Q: The target is a putative head-tail adapter protein: MVKHDPYNDGFMVYGQNKTRYSLKKAVGKDFEKSGTLTFTEMSARDQDYTLVNALGSTLDMKVKTMYPFHLEKILANKFAVHIKGVEYETIKIDRDRNKESLFWYLKKVGDVVE

The starting minibinder is: QKERKKFLKKYKKFKKKIKKFRKENAKKPGTKQADKMFELMLEALEEGAQSLMQKGIPPDSPEFPRILDPLMQYLEKKFEKLKKKFKKQQ

Predicted structure:
Amino acid sequence: MVKHDPYNDGFMVYGQNKTRYSLKKAVGKDFEKSGTLTFTEMSARDQDYTLVNALGSTLDMKVKTMYPFHLEKILANKFAVHIKGVEYETIKIDRDRNKESLFWYLKKVGDVVE
Amino acid sequence: QKERKKFLKKYKKFKKKIKKFRKENAKKPGTKQADKMFELMLEALEEGAQSLMQKGIPPDSPEFPRILDPLMQYLEKKFEKLKKKFKKQQ
């Protein structure tokens, strides 16, 4: 029996950063956790960098996960991802050919601040 | 049908094992980091299960254990490693 990727390279917490405004300006950033997945870290290929660069961004990490519970929300919005204390912005999410997993294209934005 | 019931029993038993370990060790010093990892394990397992049901793959289908069992095997190995590391620190 052919084995699928085991999603055993670590945990990622995904959610949305919500900017909190006072009438005059932003007063903070709140991370609203949506879920937690395990992932397989993927090697980026030349075509992955080309795709991400065409979107006006940079590719720092590519991961593969099972479909998340909040799929519709993820597809409609830009999400932040936390892995080992580092925050990433999602550049793009692609469905795998078999419709059972997602590829996440991530750009590092900084360390998670408590 | 019997194989499905065996997997669901295994799934529930593993979740209870994690929860029991967290409860038994909740008041010991230096537990916050390990407890956070146990929380992430339970969350990832629950998200996997709920995602399948939302996609129309119910617990009584053959796809449910096929997809979740690799995740459970990984989490079981990680749980035992973290338990060992935690006890070593005590």

Where do they meet?

A: Binder helices 2 and 3 cover target strands bearing Phe11, Tyr14, Thr36, Thr38 and Met66, plus loops bearing Asn8, Tyr67 and Phe69. All structures and binding effects here are computed, not measured.

Q: Hypothetically, would the binder replacements Glu43Asp and Tyr74Phe make binding worse or better?

A: Neither, by prediction, so the start remains the running best. Asp43 keeps the salt bridge to target Lys33 but loses a hydrogen bond to target Thr36. Phe74 still touches target Asn8, Phe11 and Thr38, suggesting the hydroxyl is dispensable.

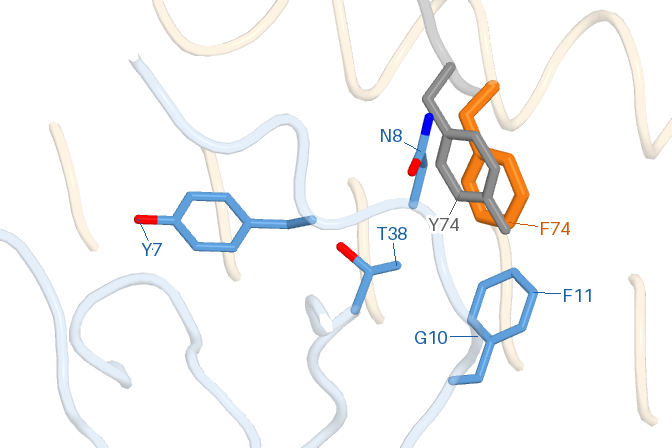
Tyr74Phe near target Asn8, Phe11 and Thr38, with the old side chain gray, the new orange and target residues blue. Here and below, any dashes link polar atoms that lie close in one sampled model; a bond that most other predictions lack is treated as absent in the text.

Q: Which direction does predicted affinity move with Leu40Ile and Glu47Asp?

A: Sharply downward in the prediction, with no reliable placement. On helix 2, Leu40 originally touches target Phe11 and Thr36, while Glu47 hydrogen-bonds to target Tyr14 and the backbone of target Thr36 and Phe69. Aspartate may be too short for that network.

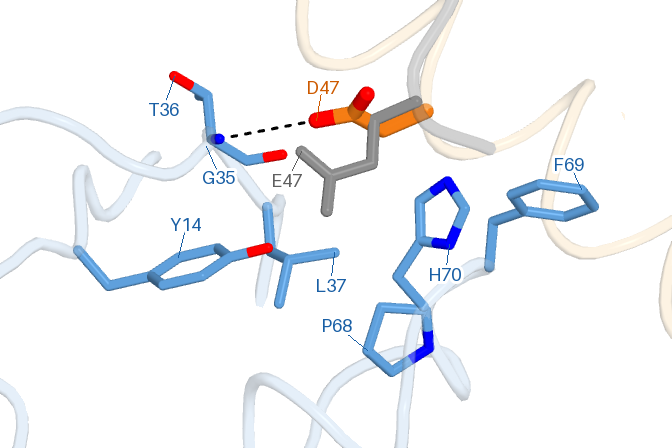
Glu47Asp near target Tyr14, Thr36 and Phe69.

Q: Are Glu47Gln and Leu75Tyr expected to increase affinity?

A: No; a large decrease is expected, and the binder's position becomes uncertain. Glutamine alters Glu47's charge and hydrogen bonding, while tyrosine may crowd target Phe11, which Leu75 meets from helix 3. Either could be responsible.

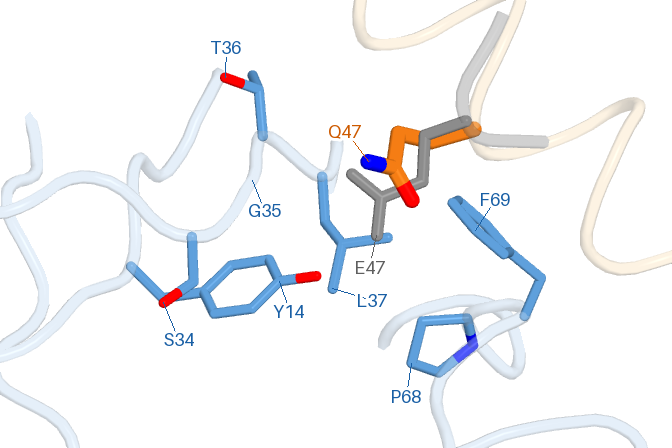
Glu47Gln beside target Tyr14, Thr36 and Phe69.

Q: Would the mutant with Leu40Ile and Gln50Lys bind better or worse than the running best?

A: Far worse, as modelled, with no dependable complex. Gln50 normally rests against target Phe69. Isoleucine branches nearer the backbone than leucine and might fit differently beside target Phe11, but neither replacement is isolated.

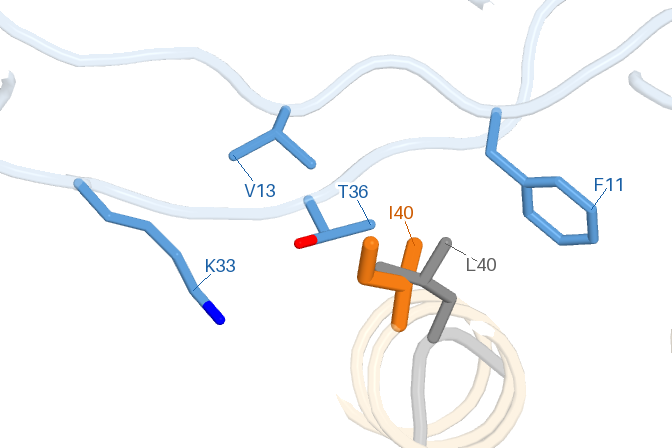
Leu40Ile near target Phe11 and Thr36.

Q: Is weaker binding predicted with Ala44Glu and Tyr74Leu?

A: Yes, much weaker binding is predicted, without a settled arrangement. Glutamate plausibly forces bulk and charge into Ala44's spot against target Phe11, while leucine removes the ring lying across target Asn8, Phe11 and Thr38.

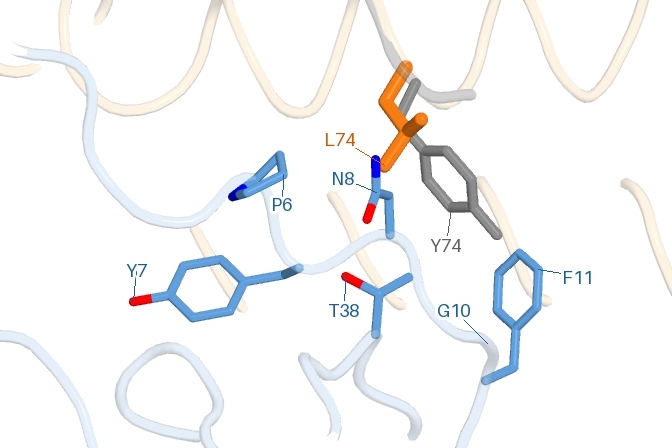
Tyr74Leu, overlaid on the earlier design's pose, near target Asn8, Phe11 and Thr38.

Q: Hypothetically, would Glu43Arg and Gln73Met make binding worse or better?

A: Much worse, by prediction, and the docking is unclear. Gln73 has no lasting target contact, so suspicion falls on Arg43, which would face target Lys33 with a like charge in place of a salt bridge.

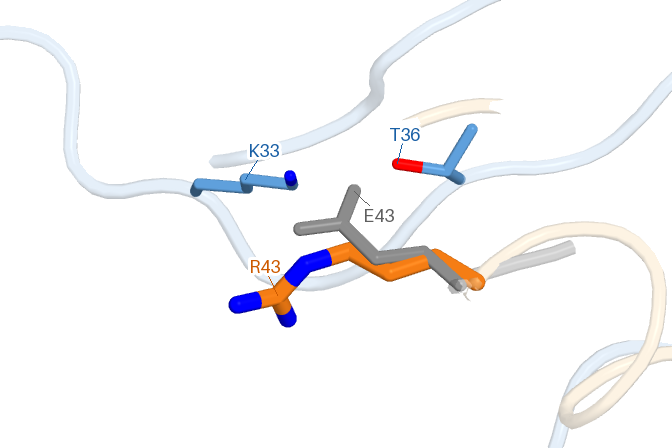
Glu43Arg near target Lys33 and Thr36.

Q: Which way does predicted affinity move with Met41Phe and Leu75Phe?

A: Steeply downward, as computed, leaving no trustworthy structure. Met41 and Leu75 both touch target Phe11, and two rigid rings may overfill the space around it.

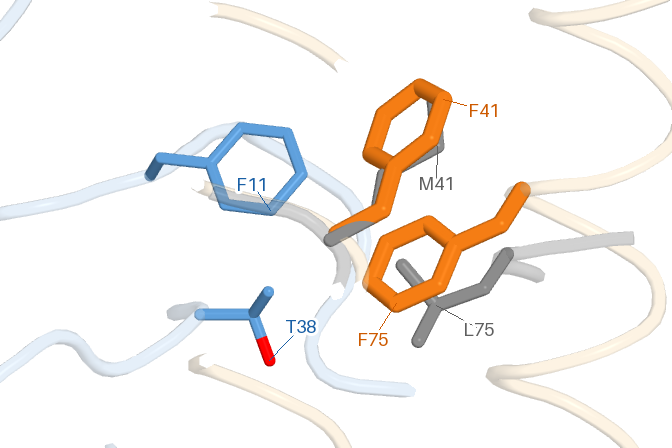
Met41Phe and Leu75Phe near target Phe11 and Thr38.

Q: Are Met41Asn and Gly48Glu expected to increase affinity?

A: No; a large drop is expected, with no clear binding mode. Polar asparagine would likely give up Met41's contact with target Phe11. Gly48 only grazes target Met66, but that gap may not accommodate a charged side chain.

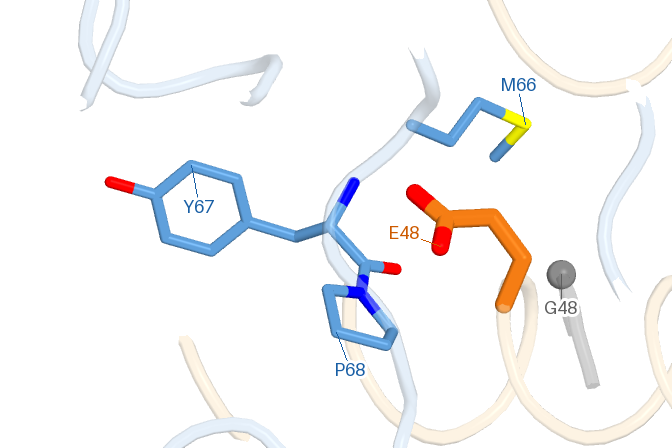
Gly48Glu, overlaid on the earlier design's pose, near target Met66, Tyr67 and Pro68.

Q: Would the mutant with Leu40Ile and Gln54Val bind better or worse?

A: Far worse in the prediction, and its placement is doubtful. Leu40 sits against target Phe11 and Thr36, and Gln54 against target Phe69. Two beta-branched replacements could disturb those contacts or helix 2 itself.

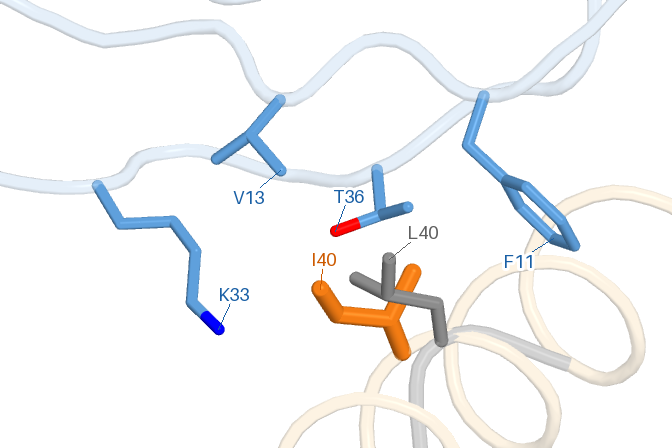
Leu40Ile beside target Phe11, Val13 and Thr36.

Q: Is weaker binding expected with Glu47Asp and Gln54Ala?

A: Yes, far weaker binding is expected, with no convincing fit. Both original side chains lie against target Phe69, so shortening them may uncover that ring and break Glu47's hydrogen bonds.

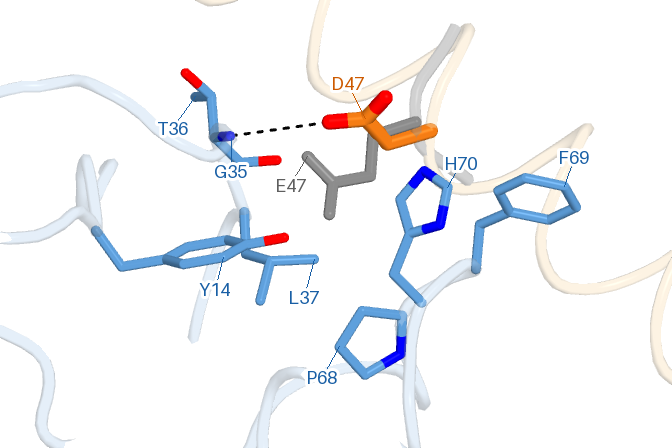
Glu47Asp near target Tyr14, Leu37 and Phe69.

Q: Hypothetically, would Gln50Lys and Lys55Arg make binding worse or better?

A: Better, by prediction, and both enter the running best. Like their predecessors, Lys50 touches target Phe69, and Arg55 lies on target Tyr67 and hydrogen-bonds to the backbone of target Lys99. These unchanged contacts don't explain the gain. That Lys50 is tolerated here does cast suspicion on Leu40Ile in their earlier pairing.

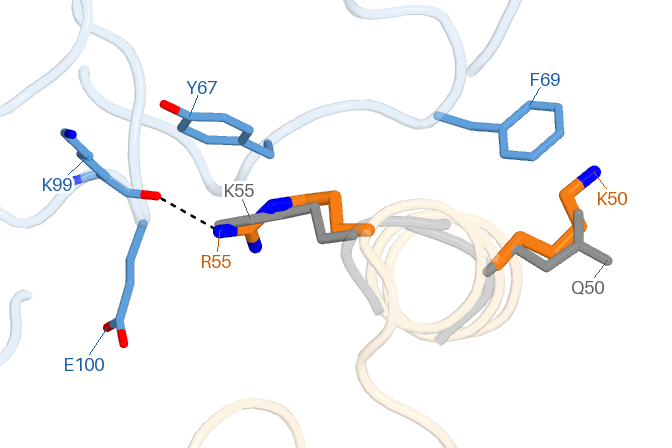
Gln50Lys and Lys55Arg near target Tyr67, Phe69, Lys99 and Glu100.

Q: Which direction does predicted affinity move with Glu43Gln and Glu47Leu?

A: Far downward, as modelled, with the complex unresolved. Gln43 cannot form the salt bridge to target Lys33, and Leu47's side chain cannot hydrogen-bond to target Tyr14 or the target backbone. Both losses may contribute.

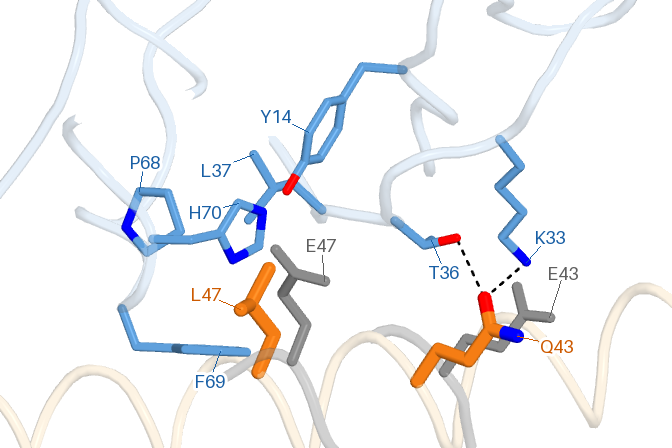
Glu43Gln and Glu47Leu near target Tyr14, Lys33 and Phe69.

Q: Are Glu39Ser and Met41Leu expected to increase affinity?

A: No; a large decrease is expected. Ser39 loses a marginal contact with target Lys33, while Leu41 still meets target Phe11. Elsewhere, Ala44 leaves target Phe11 and Ser51 loses its hydrogen bond to the backbone of target Pro68. New contacts, including Leu40 with target Val13, suggest a shifted fit that doesn't compensate.

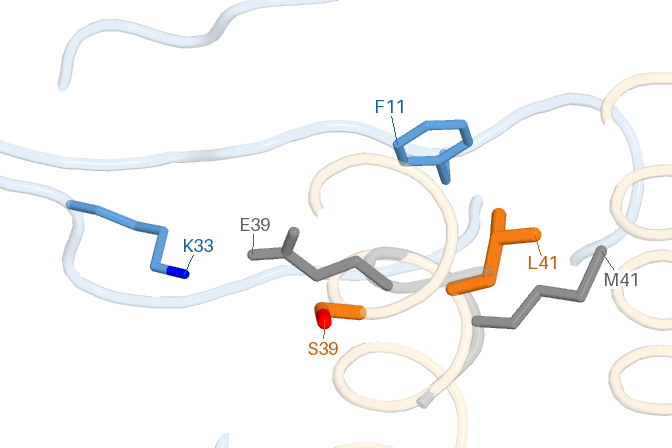
Glu39Ser and Met41Leu near target Phe11 and Lys33.

Q: Would the mutant with Leu71Gln and Leu75Ser bind better or worse than the running best?

A: Better, as computed, and both are carried forward. Where Leu71 simply touches target Thr38, Gln71 hydrogen-bonds to it and reaches target Tyr7. Ser75 gives up most contact with target Phe11, while binder Leu52 and Ile67 gain contact with target Met66. An amide plausibly suits the threonine's hydroxyl, though neither replacement can take sole credit.

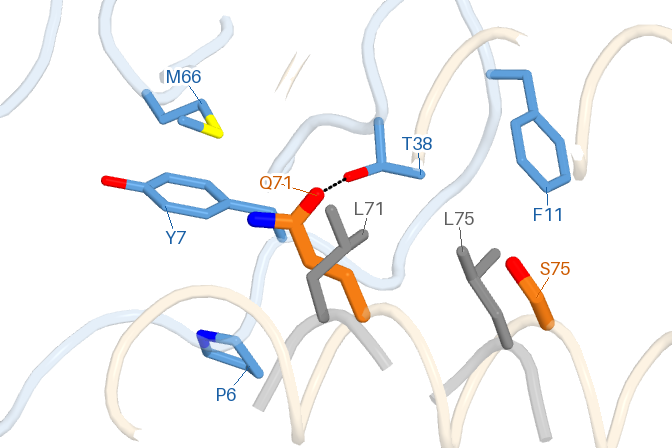
Leu71Gln and Leu75Ser near target Tyr7, Phe11 and Thr38.

Q: Is weaker binding predicted with Glu47Asp and Pro70His?

A: Yes, a severe loss is predicted, with no reliable docking. Aspartate again may fall short of target Tyr14 and the nearby backbone, while histidine replaces the compact Pro70 ring resting on target Pro6.

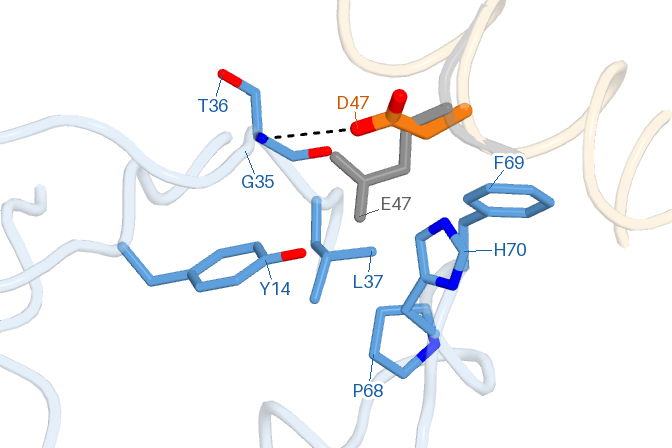
Glu47Asp beside target Tyr14, Gly35 and Phe69.

Q: Hypothetically, would Ile67Phe and Pro70His make binding worse or better?

A: Much worse, by prediction, and the geometry is uncertain. On helix 3, Ile67 meets target Met66 and Pro70 meets target Pro6. Larger aromatic side chains might push that helix away.

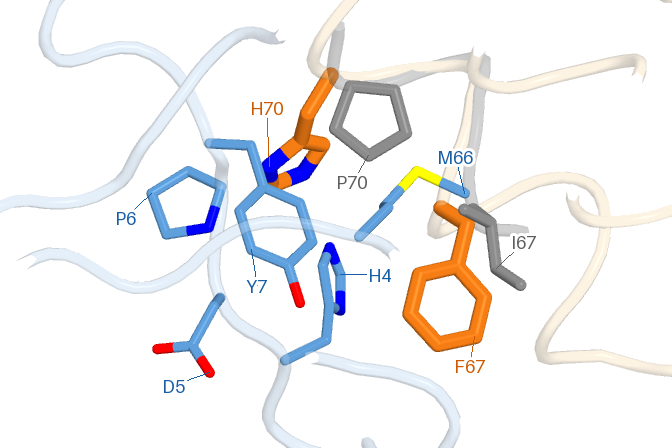
Ile67Phe and Pro70His near target Pro6, Tyr7 and Met66.

Q: Which way does computed affinity move with Leu40Ile and Gly48Ala?

A: Downward in the prediction, though the binder stays docked, so Ile40 doesn't always dislodge it. Ile40 adds contact with target Val13, Ala48 settles against target Met66, and Arg55 gains a salt bridge to target Glu100. However, binder Met37, Glu43 and Glu47 lose packing against target Phe11, Thr36 and Tyr14 respectively, which may outweigh those gains.

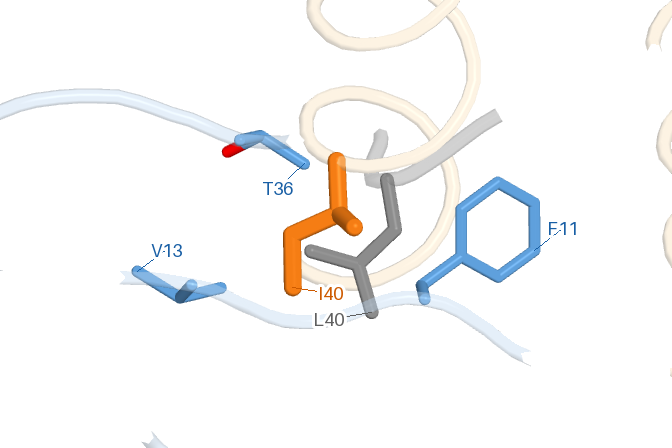
Leu40Ile near target Phe11, Val13 and Thr36.

Q: Which design is best overall?

A: The one carrying Gln50Lys, Lys55Arg, Leu71Gln and Leu75Ser, predicted to bind far better than the start, with a confidently modelled interface: QKERKKFLKKYKKFKKKIKKFRKENAKKPGTKQADKMFELMLEALEEGAKSLMQRGIPPDSPEFPRILDPQMQYSEKKFEKLKKKFKKQQ

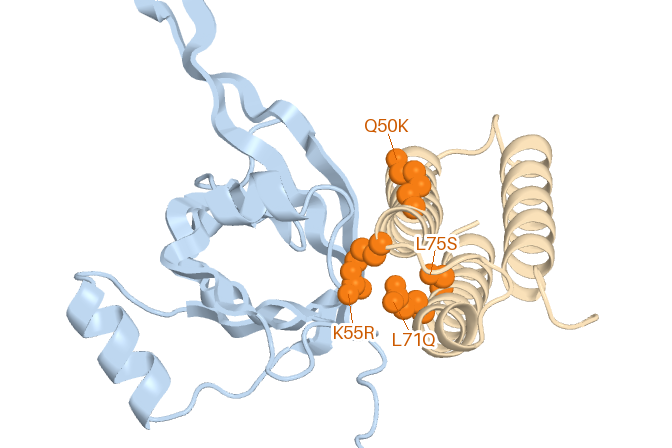
The final complex, target pale blue and binder pale orange, with side chains that differ from the start as orange spheres.

Q: What does this target want from a binder?

A: The predictions favor glutamate at binder position 47, reaching target Tyr14 and the nearby backbone, and an acidic residue at 43 facing target Lys33. Around target Phe11, they favor keeping Met37, Leu40, Met41, a small Ala44 and an aromatic ring at 74. Ile67 and Pro70 supply compact nonpolar contacts with target Met66 and Pro6. Long, basic Lys50 and Arg55 are favored together against the target's aromatic loop, as are polar Gln71 at target Thr38 and small Ser75.

They disfavor shortening or neutralizing Glu47, reversing the charge at 43, isoleucine at 40, replacing Met41, and adding bulk at 44, 48, 67, 70 or 75. Because the replacements come in pairs, each single-position preference remains an inference.